# A minibinder for the RNase III domain of yeast Ribonuclease 3

A lone tryptophan marks a mostly helical surface on the RNase III domain of Saccharomyces cerevisiae Ribonuclease 3, the target of this 88-residue minibinder.

Target sequence: LSGSEMINAHNERLEFLGDSILNSVMTLIIYNKFPDYSEGQLSTLRMNLVSNEQIKQWSIMYNFHEKLKTNFDLKDENSNFQNGKLKLYADVFEAYIGGLMEDDP

Starting design: MSRRRRRRRWRRRLLRGFVRQGVRFLETPGVTSDDFLEAFMAFAAAARADSVDEGIRRLREALEEIPEEYEAKRAAIRALIEVLEEER

A model of the two together, with the target as the first chain:
């Protein structure tokens, strides 16, 4: 795999994770906002609120946030991108998913 | 109560606080998906903190980076700070 292909595969995995996180949080939001909606109505609303464009915005917003900090520590942020920050988000998301599934009735 | 359970409790309350702010975003004209995403990233950064105090510090840092005209985002982050302050 080329370096570009490896970077794209890593970003695709992060987009997959971000989509799962966004769907889970959006489900909680709309479930609470629309208690009278059926499963079908909630699924349709969630699909409209969580689009492929918004999934791409996860990646763009993450890069914008890091670019704002990068004005001060560009190479350190690149190292953090490769080394830790994205893995930490994944670890936190796993904890949140576990907490959501184990949360109160 | 184990350290793991204590970490889950304040993080669970933080998540519930963020969900409440998400509902408010749906009720607020002019809030964009970019606004929601940035607020979510601040929430996620706080949730991965090792302590409540560190979570508050991260939320305050995020708040300082958001221009004052973005009232909905700033209000959401302040609400999360209040949730964590109660957990101190």
């Amino acid at each position: 795999l080329s370096g570009s292909e490896m970077i794209n595969a890593h970003n695709e995995r992060l987009e997959f994770l971000g989509d799962s996180i966004l769907n889970s949080v959006m489900t909680l939001i709309i479930y609470n906002k629309f208690p009278d909606y059926s499963e079908g109505q909630l699924s349709t609303l969630r699909m409209n609120l969580v689009s492929n464009e918004q999934i791409k915005q996860w990646s763009i917003m993450y890069n914008f946030h890091e670019k704002l900090k990068t004005n001060f520590d560009l190479k350190d942020e690149n190292s953090n991108f490769q080394n830790g920050k994205l893995k930490l988000y994944a670890d936190v998301f796993e904890a949140y998913i576990g907490g959501l599934m184990e949360d109160d009735p | 109560m184990s350290r793991r359970r204590r970490r889950r409790r304040w993080r669970r309350r933080l998540l519930r606080g963020f969900v409440r702010q998400g509902v408010r975003f749906l009720e607020t004209p002019g809030v964009t998906s970019d606004d929601f995403l940035e607020a979510f990233m601040a929430f996620a950064a706080a949730a991965r903190a090792d302590s409540v105090d560190e979570g508050i510090r991260r939320l305050r840092e995020a708040l300082e980076e958001i221009p004052e005209e973005y009232e909905a985002k700033r209000a959401a982050i302040r609400a999360l700070i209040e949730v964590l302050e109660e957990e101190r």

All structures and binding outcomes here are computed rather than measured. Each variant is built on the template, the best design so far, and substitutions always refer to the binder.

## Asp34Asn/Leu37Val/Glu65Arg

Asp34 and Leu37 lie in binder helix 2, and Glu65 in helix 3. The starting design has no reliable placement on the target, so their contacts are unknown. The variant is predicted to bind less tightly than the template, and its equally uncertain placement offers no explanation.

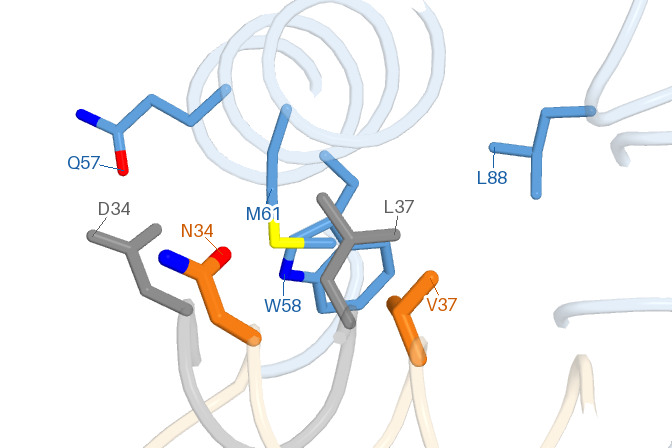
Leu37Val and Asp34Asn near target Trp58 and Met61, with old side chains gray, new ones orange and target residues blue. The close-ups each come from a single predicted structure, whose polar contacts are dashed; only those that persist from model to model count as bonds in the text.

## Leu37Ala

Leu37 alone is trimmed to a methyl group. Predicted binding deteriorates, with no dependable pose to show why.

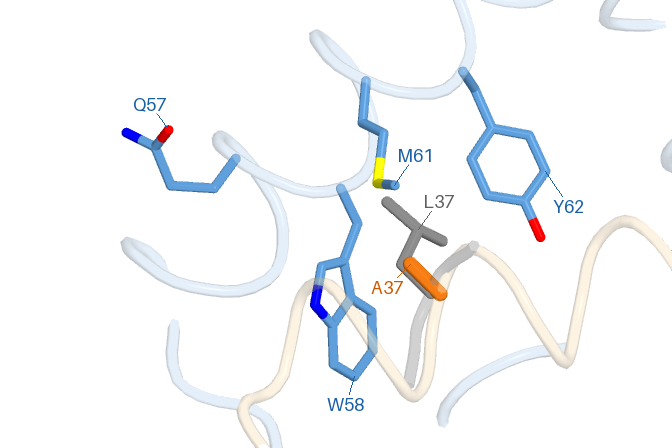
Leu37Ala near target Trp58, Met61 and Tyr62.

## Ser33His/Glu38Phe/Phe43Tyr

Once these aromatic side chains enter helix 2, the design becomes a weaker predicted binder. Its contacts remain undefined.

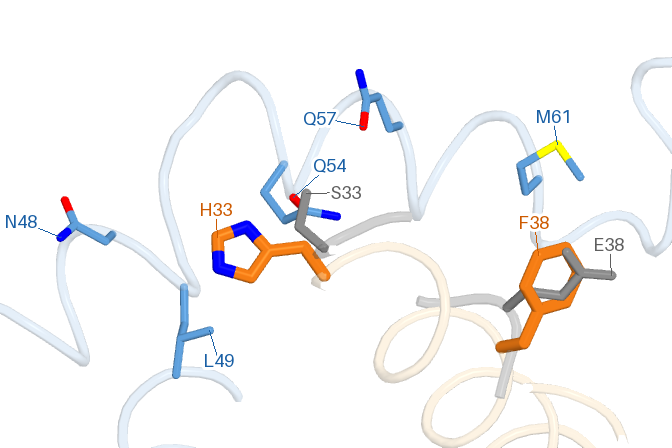
Ser33His and Glu38Phe near target Gln54 and Met61.

## Phe25Leu/Leu37Ala/Ala47Arg

This set removes a ring from helix 1, and shortens one side chain and adds a positive charge in helix 2. It weakens modelled binding, and no clear pose emerges.

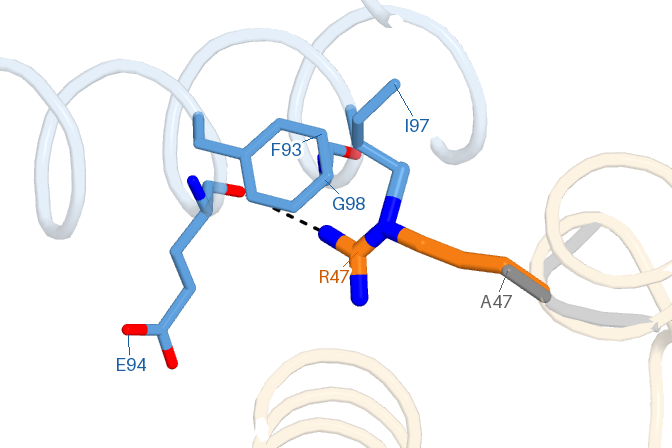
Ala47Arg near target Phe93, Glu94 and Ile97, with the old binder overlaid on the new pose.

## Asp34Asn/Leu37Val/Ala47Phe

Two earlier helix 2 substitutions return alongside a phenylalanine. The variant is expected to bind about as tightly as the template, still without a settled position. The starting design stays in place.

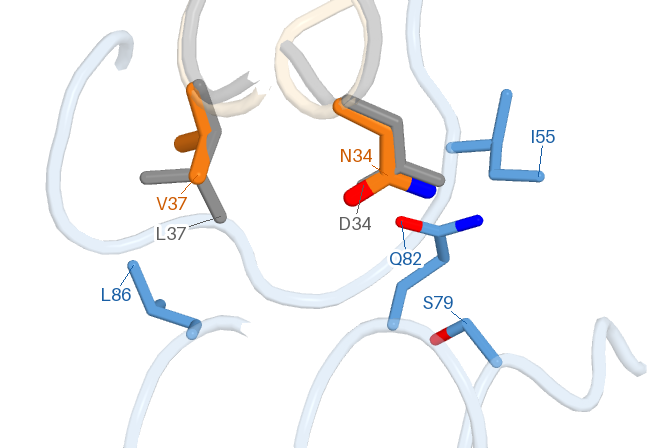
Asp34Asn and Leu37Val near target Ile55 and Gln82, with the old binder superimposed.

## Leu37Ala/Ala45Glu/Ala47Arg

Helix 2 loses a leucine and gains two charges where alanines stood. Predicted binding improves, and this variant becomes the template.

A defined pose appears. Binder Ala37 rests on target Trp58, Glu45 hydrogen-bonds to target Tyr96 and touches Leu100, and Arg47 lies against target Met101 while forming a salt bridge with Asp104. Ala37 and Arg47 did not help when combined with Phe25Leu, so Glu45 or keeping Phe25 may matter, but no single substitution can take the credit.

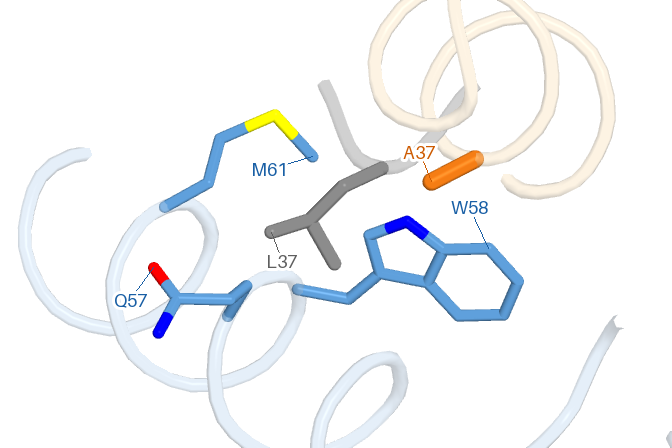
Leu37Ala near target Gln57, Trp58 and Met61.

## Glu45Ala/Arg47Leu/Glu65Arg

Glu45 and Arg47 make the polar links to target Tyr96 and Asp104, while Glu65 has no consistent partner. With all three replaced, the design becomes a weaker binder in the model. The defined pose disappears, possibly because both links go at once.

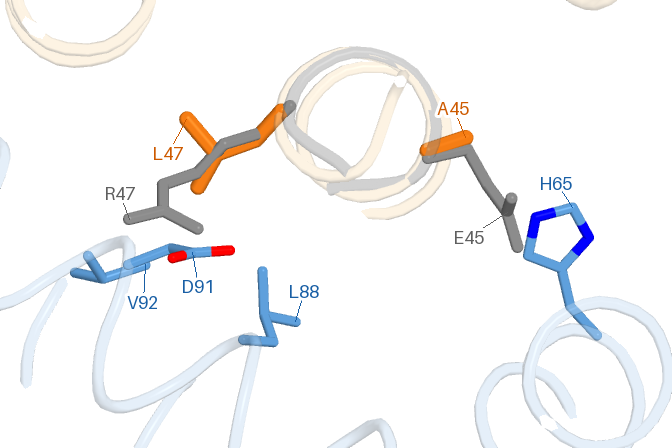
Arg47Leu and Glu45Ala near target His65 and Val92, with the old binder superimposed.

## Glu27Asp/Ala44Ile/Arg47Ala

Glu27 in helix 1 pairs with target Lys33, Ala44 grazes target Leu100 and Met101, and Arg47 reaches target Asp104. The set has essentially no effect on predicted binding and is not kept.

Asp27 preserves its salt bridge, and in a shifted pose Ile44 and Ala47 both meet target Tyr96. New packing may offset the lost Arg47 charge pair.

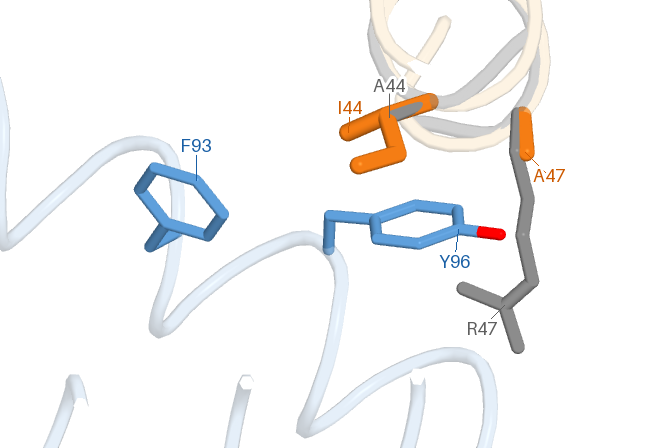
Arg47Ala and Ala44Ile near target Phe93 and Tyr96, with the old binder superimposed.

## Arg8Ile

Arg8 in helix 1 only brushes target Pro105. The variant is computed to bind about as tightly as the template, which stands. Ile8 finds no lasting contact, suggesting a peripheral position.

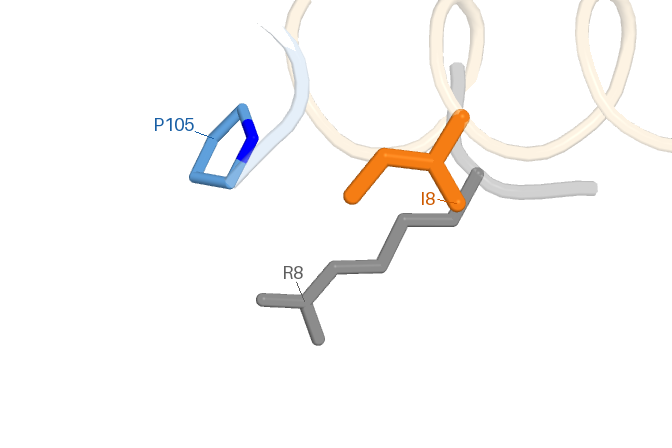
Arg8Ile near target Pro105.

## Asp34Trp/Phe36Met/Met41Phe

Asp34 touches target Met61, Phe36 sits among target Met26, Ile29 and Trp58, and Met41 meets target Phe93 and Tyr96. Predicted binding deteriorates sharply, and no reliable pose remains. Losing a well-surrounded ring while adding bulky ones nearby probably spoils the fit of helix 2, though the effects cannot be separated.

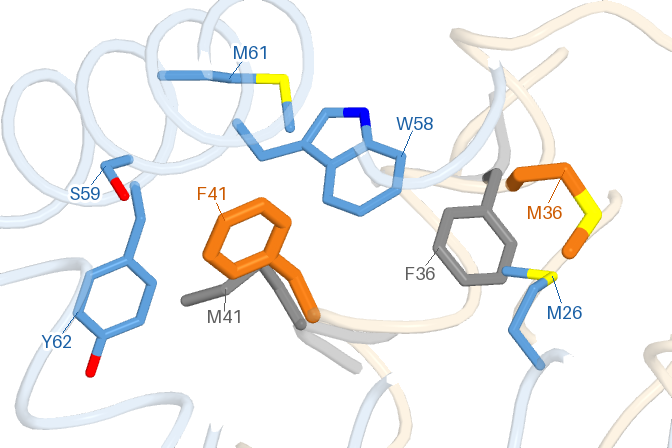
Met41Phe and Phe36Met near target Met26, Trp58 and Tyr62, with the old binder superimposed.

## Arg47Lys

Arg47 contacts target Met101 and Asp104. With lysine there, the design is predicted to be neither tighter nor weaker, and arginine stays.

The pose shifts, bringing Lys47 to target Val92 and binder Arg4 into a salt bridge with target Glu102. Keeping the charge does not keep the contacts, but the new ones apparently compensate.

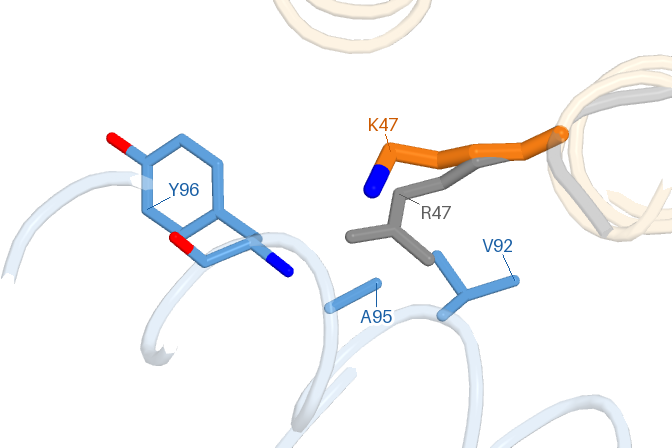
Arg47Lys near target Val92 and Tyr96, with the old binder superimposed.

## Val23Pro/Ala37Ile/Arg47Leu

Val23 in helix 1 touches target Ile29 and Lys33, Ala37 faces target Trp58, and Arg47 pairs with target Asp104. These substitutions greatly weaken modelled binding and leave the placement uncertain. Proline may distort helix 1, branched isoleucine may crowd the tryptophan, and leucine cannot form the salt bridge.

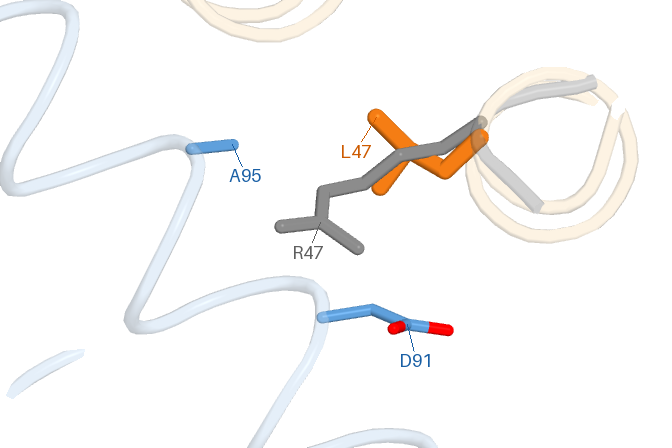
Arg47Leu near target Asp91 and Ala95, with the old binder superimposed.

## Leu26Met

Leu26 in helix 1 lies against target Ile29 and Lys33. The variant is predicted to bind more tightly than the template and replaces it.

Binder Met26 contacts target Ile30 and Phe34 instead. Its longer, unbranched side chain likely reaches a hydrophobic patch that leucine fits less well.

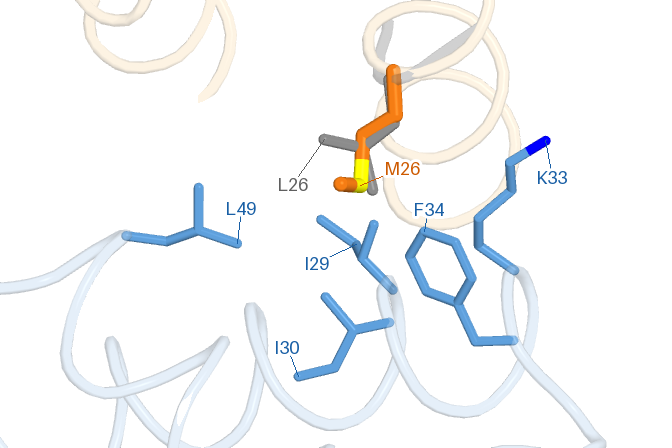
Leu26Met near target Ile29, Ile30, Lys33 and Phe34.

## Glu38Leu

Glu38 in helix 2 touches target Met61 and hydrogen-bonds to target His65. Computed binding deteriorates against the template.

Leu38 meets target Tyr62 instead, and binder Leu15 loses target Leu28. The missing hydrogen bond may contribute, though other contacts form elsewhere and blur the cause.

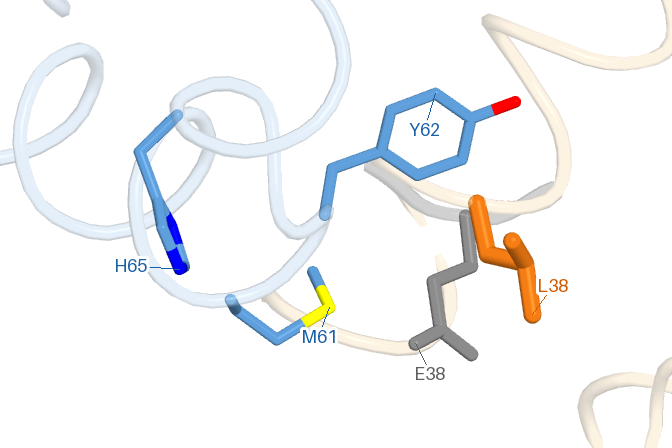
Glu38Leu near target Met61, Tyr62 and His65.

## Thr32Ser/Glu38His/Phe43Trp

Loop residue Thr32 has no regular partner, Glu38 contacts target Met61 and His65, and Phe43 just reaches target Met101. Once all three change, the design becomes a tighter predicted binder and the new template.

His38 spans target Met61 and Tyr62, Trp43 bridges target Val25 and Met101, and Ser32 remains unengaged. The larger indole plausibly covers more hydrophobic surface, but the gain belongs to the set.

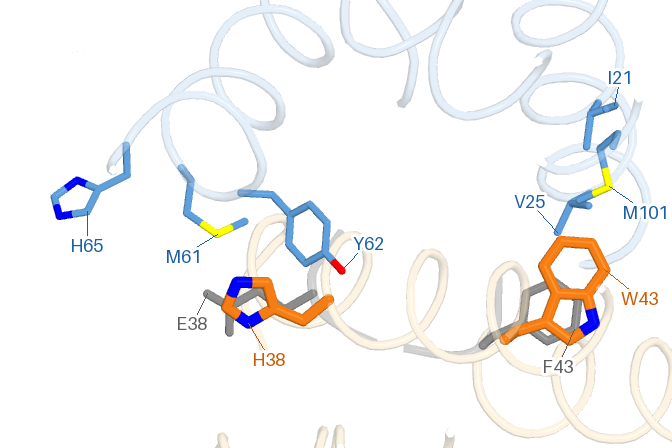
Glu38His and Phe43Trp near target Val25, Met61, Tyr62 and Met101.

## Asp34Asn

Asp34 rests on target Met61, and asparagine keeps its shape without the charge. The substitution weakens predicted binding.

Asn34 still touches Met61, so local contacts do not explain the result. Farther away, helix 1 gains some contacts, but binder Val23 loses target Ile29 and binder Met26 loses target Phe34.

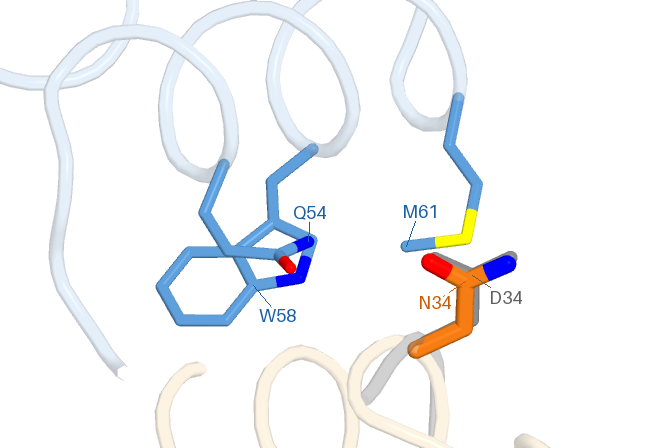
Asp34Asn near target Gln54, Trp58 and Met61.

## His38Val

His38 lies across target Met61 and Tyr62. The valine variant is expected to bind about as tightly as the template, which keeps histidine.

Val38 retains only Tyr62, while binder Arg7 and Arg11 gain polar links to target Asp104. These may compensate, and a ring at position 38 appears dispensable.

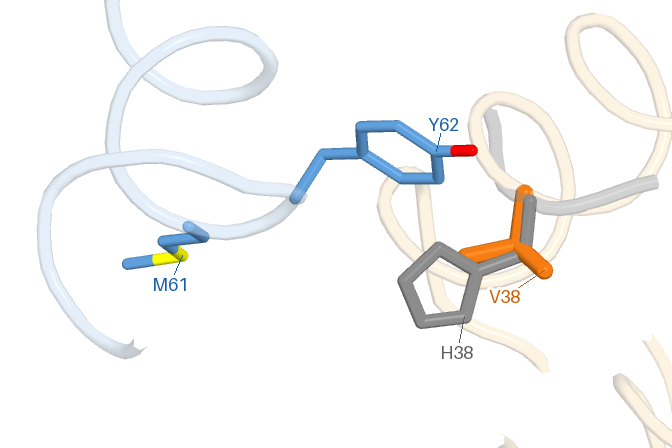
His38Val near target Met61 and Tyr62.

## Asp34Glu/Met41Ile/Trp43Val

Asp34 touches target Met61, Met41 nestles among target Tyr62, Phe93 and Tyr96, and Trp43 covers target Val25 and Met101. Modelled binding deteriorates severely, and the pose becomes unreliable. The shorter, branched residues at 41 and 43 probably lack the reach of the originals, although Glu34 may share the blame.

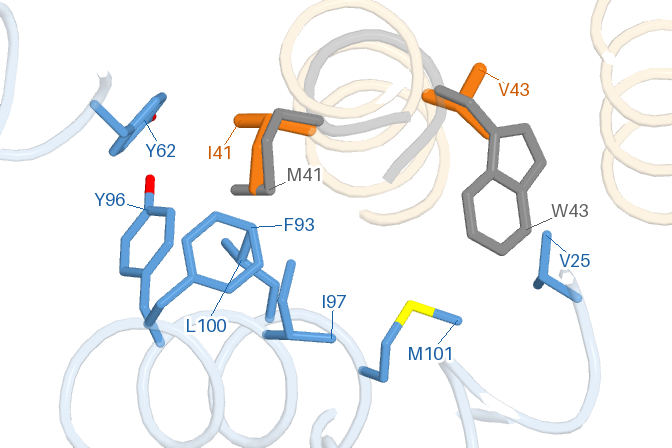
Met41Ile and Trp43Val near target Val25, Phe93, Tyr96 and Met101.

## Asp34Asn/Arg47Phe/Ser51Thr

Asp34 meets target Met61, Arg47 engages target Met101 and Asp104, and loop residue Ser51 has no stable contact. With these substitutions, the design becomes a far weaker predicted binder with no clear placement. Asp34Asn is already unfavorable alone, and losing the salt bridge may compound it.

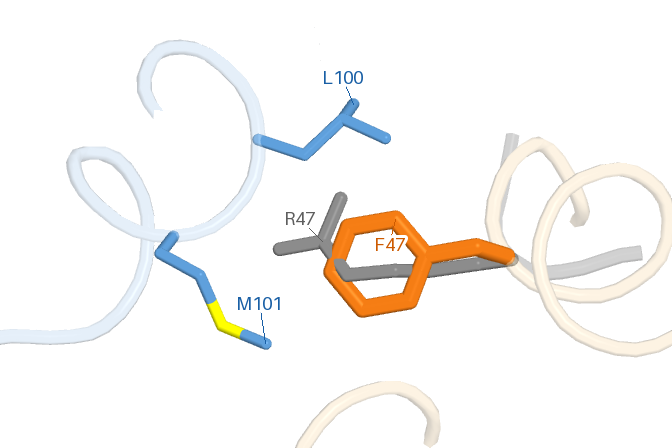
Arg47Phe near target Leu100 and Met101, with the old binder superimposed.

## The final design and what the target wants

The best design carries Leu26Met/Thr32Ser/Leu37Ala/Glu38His/Phe43Trp/Ala45Glu/Ala47Arg. It is predicted to bind far better than the start, with moderate confidence in the interface.

Final sequence: MSRRRRRRRWRRRLLRGFVRQGVRFMETPGVSSDDFAHAFMAWAEARRADSVDEGIRRLREALEEIPEEYEAKRAAIRALIEVLEEER

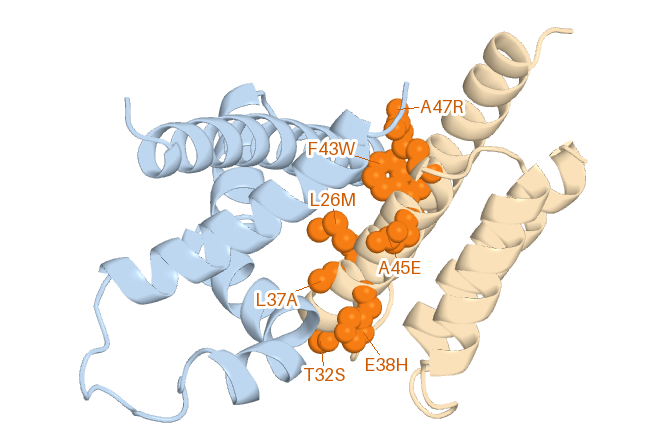
The final complex, with the target pale blue, the binder pale orange and side chains that differ from the start as orange spheres.

The predictions favor two binder helices laid across a hydrophobic face. In helix 2, that means a small Ala37 against target Trp58, a flexible Met41 among target Tyr62, Phe93 and Tyr96, and a broad Trp43 over target Val25 and Met101. Phe36 adds a ring beside target Trp58. Support for these choices comes from combined substitutions, while Phe40, which contacts target Leu22, Val25 and Ile97, is untested. In helix 1, hydrophobic Phe18, Val19 and Val23 line the target helix bearing Ile29, and methionine at 26 is the only substitution predicted to help on its own.

Around this core, the models favor polar partners: an acid at 27 for target Lys33, Ser33 for target Gln54, Glu45 for target Tyr96, and arginines at 11 and 47 for target Asp104. Aspartate is preferred to asparagine at 34. Position 8 tolerates isoleucine, 38 valine and 47 lysine.

The predictions argue against leucine in place of Glu38. They also disfavor combinations that put proline in helix 1, enlarge Ala37, replace Met41 or remove the rings at 36 or 43.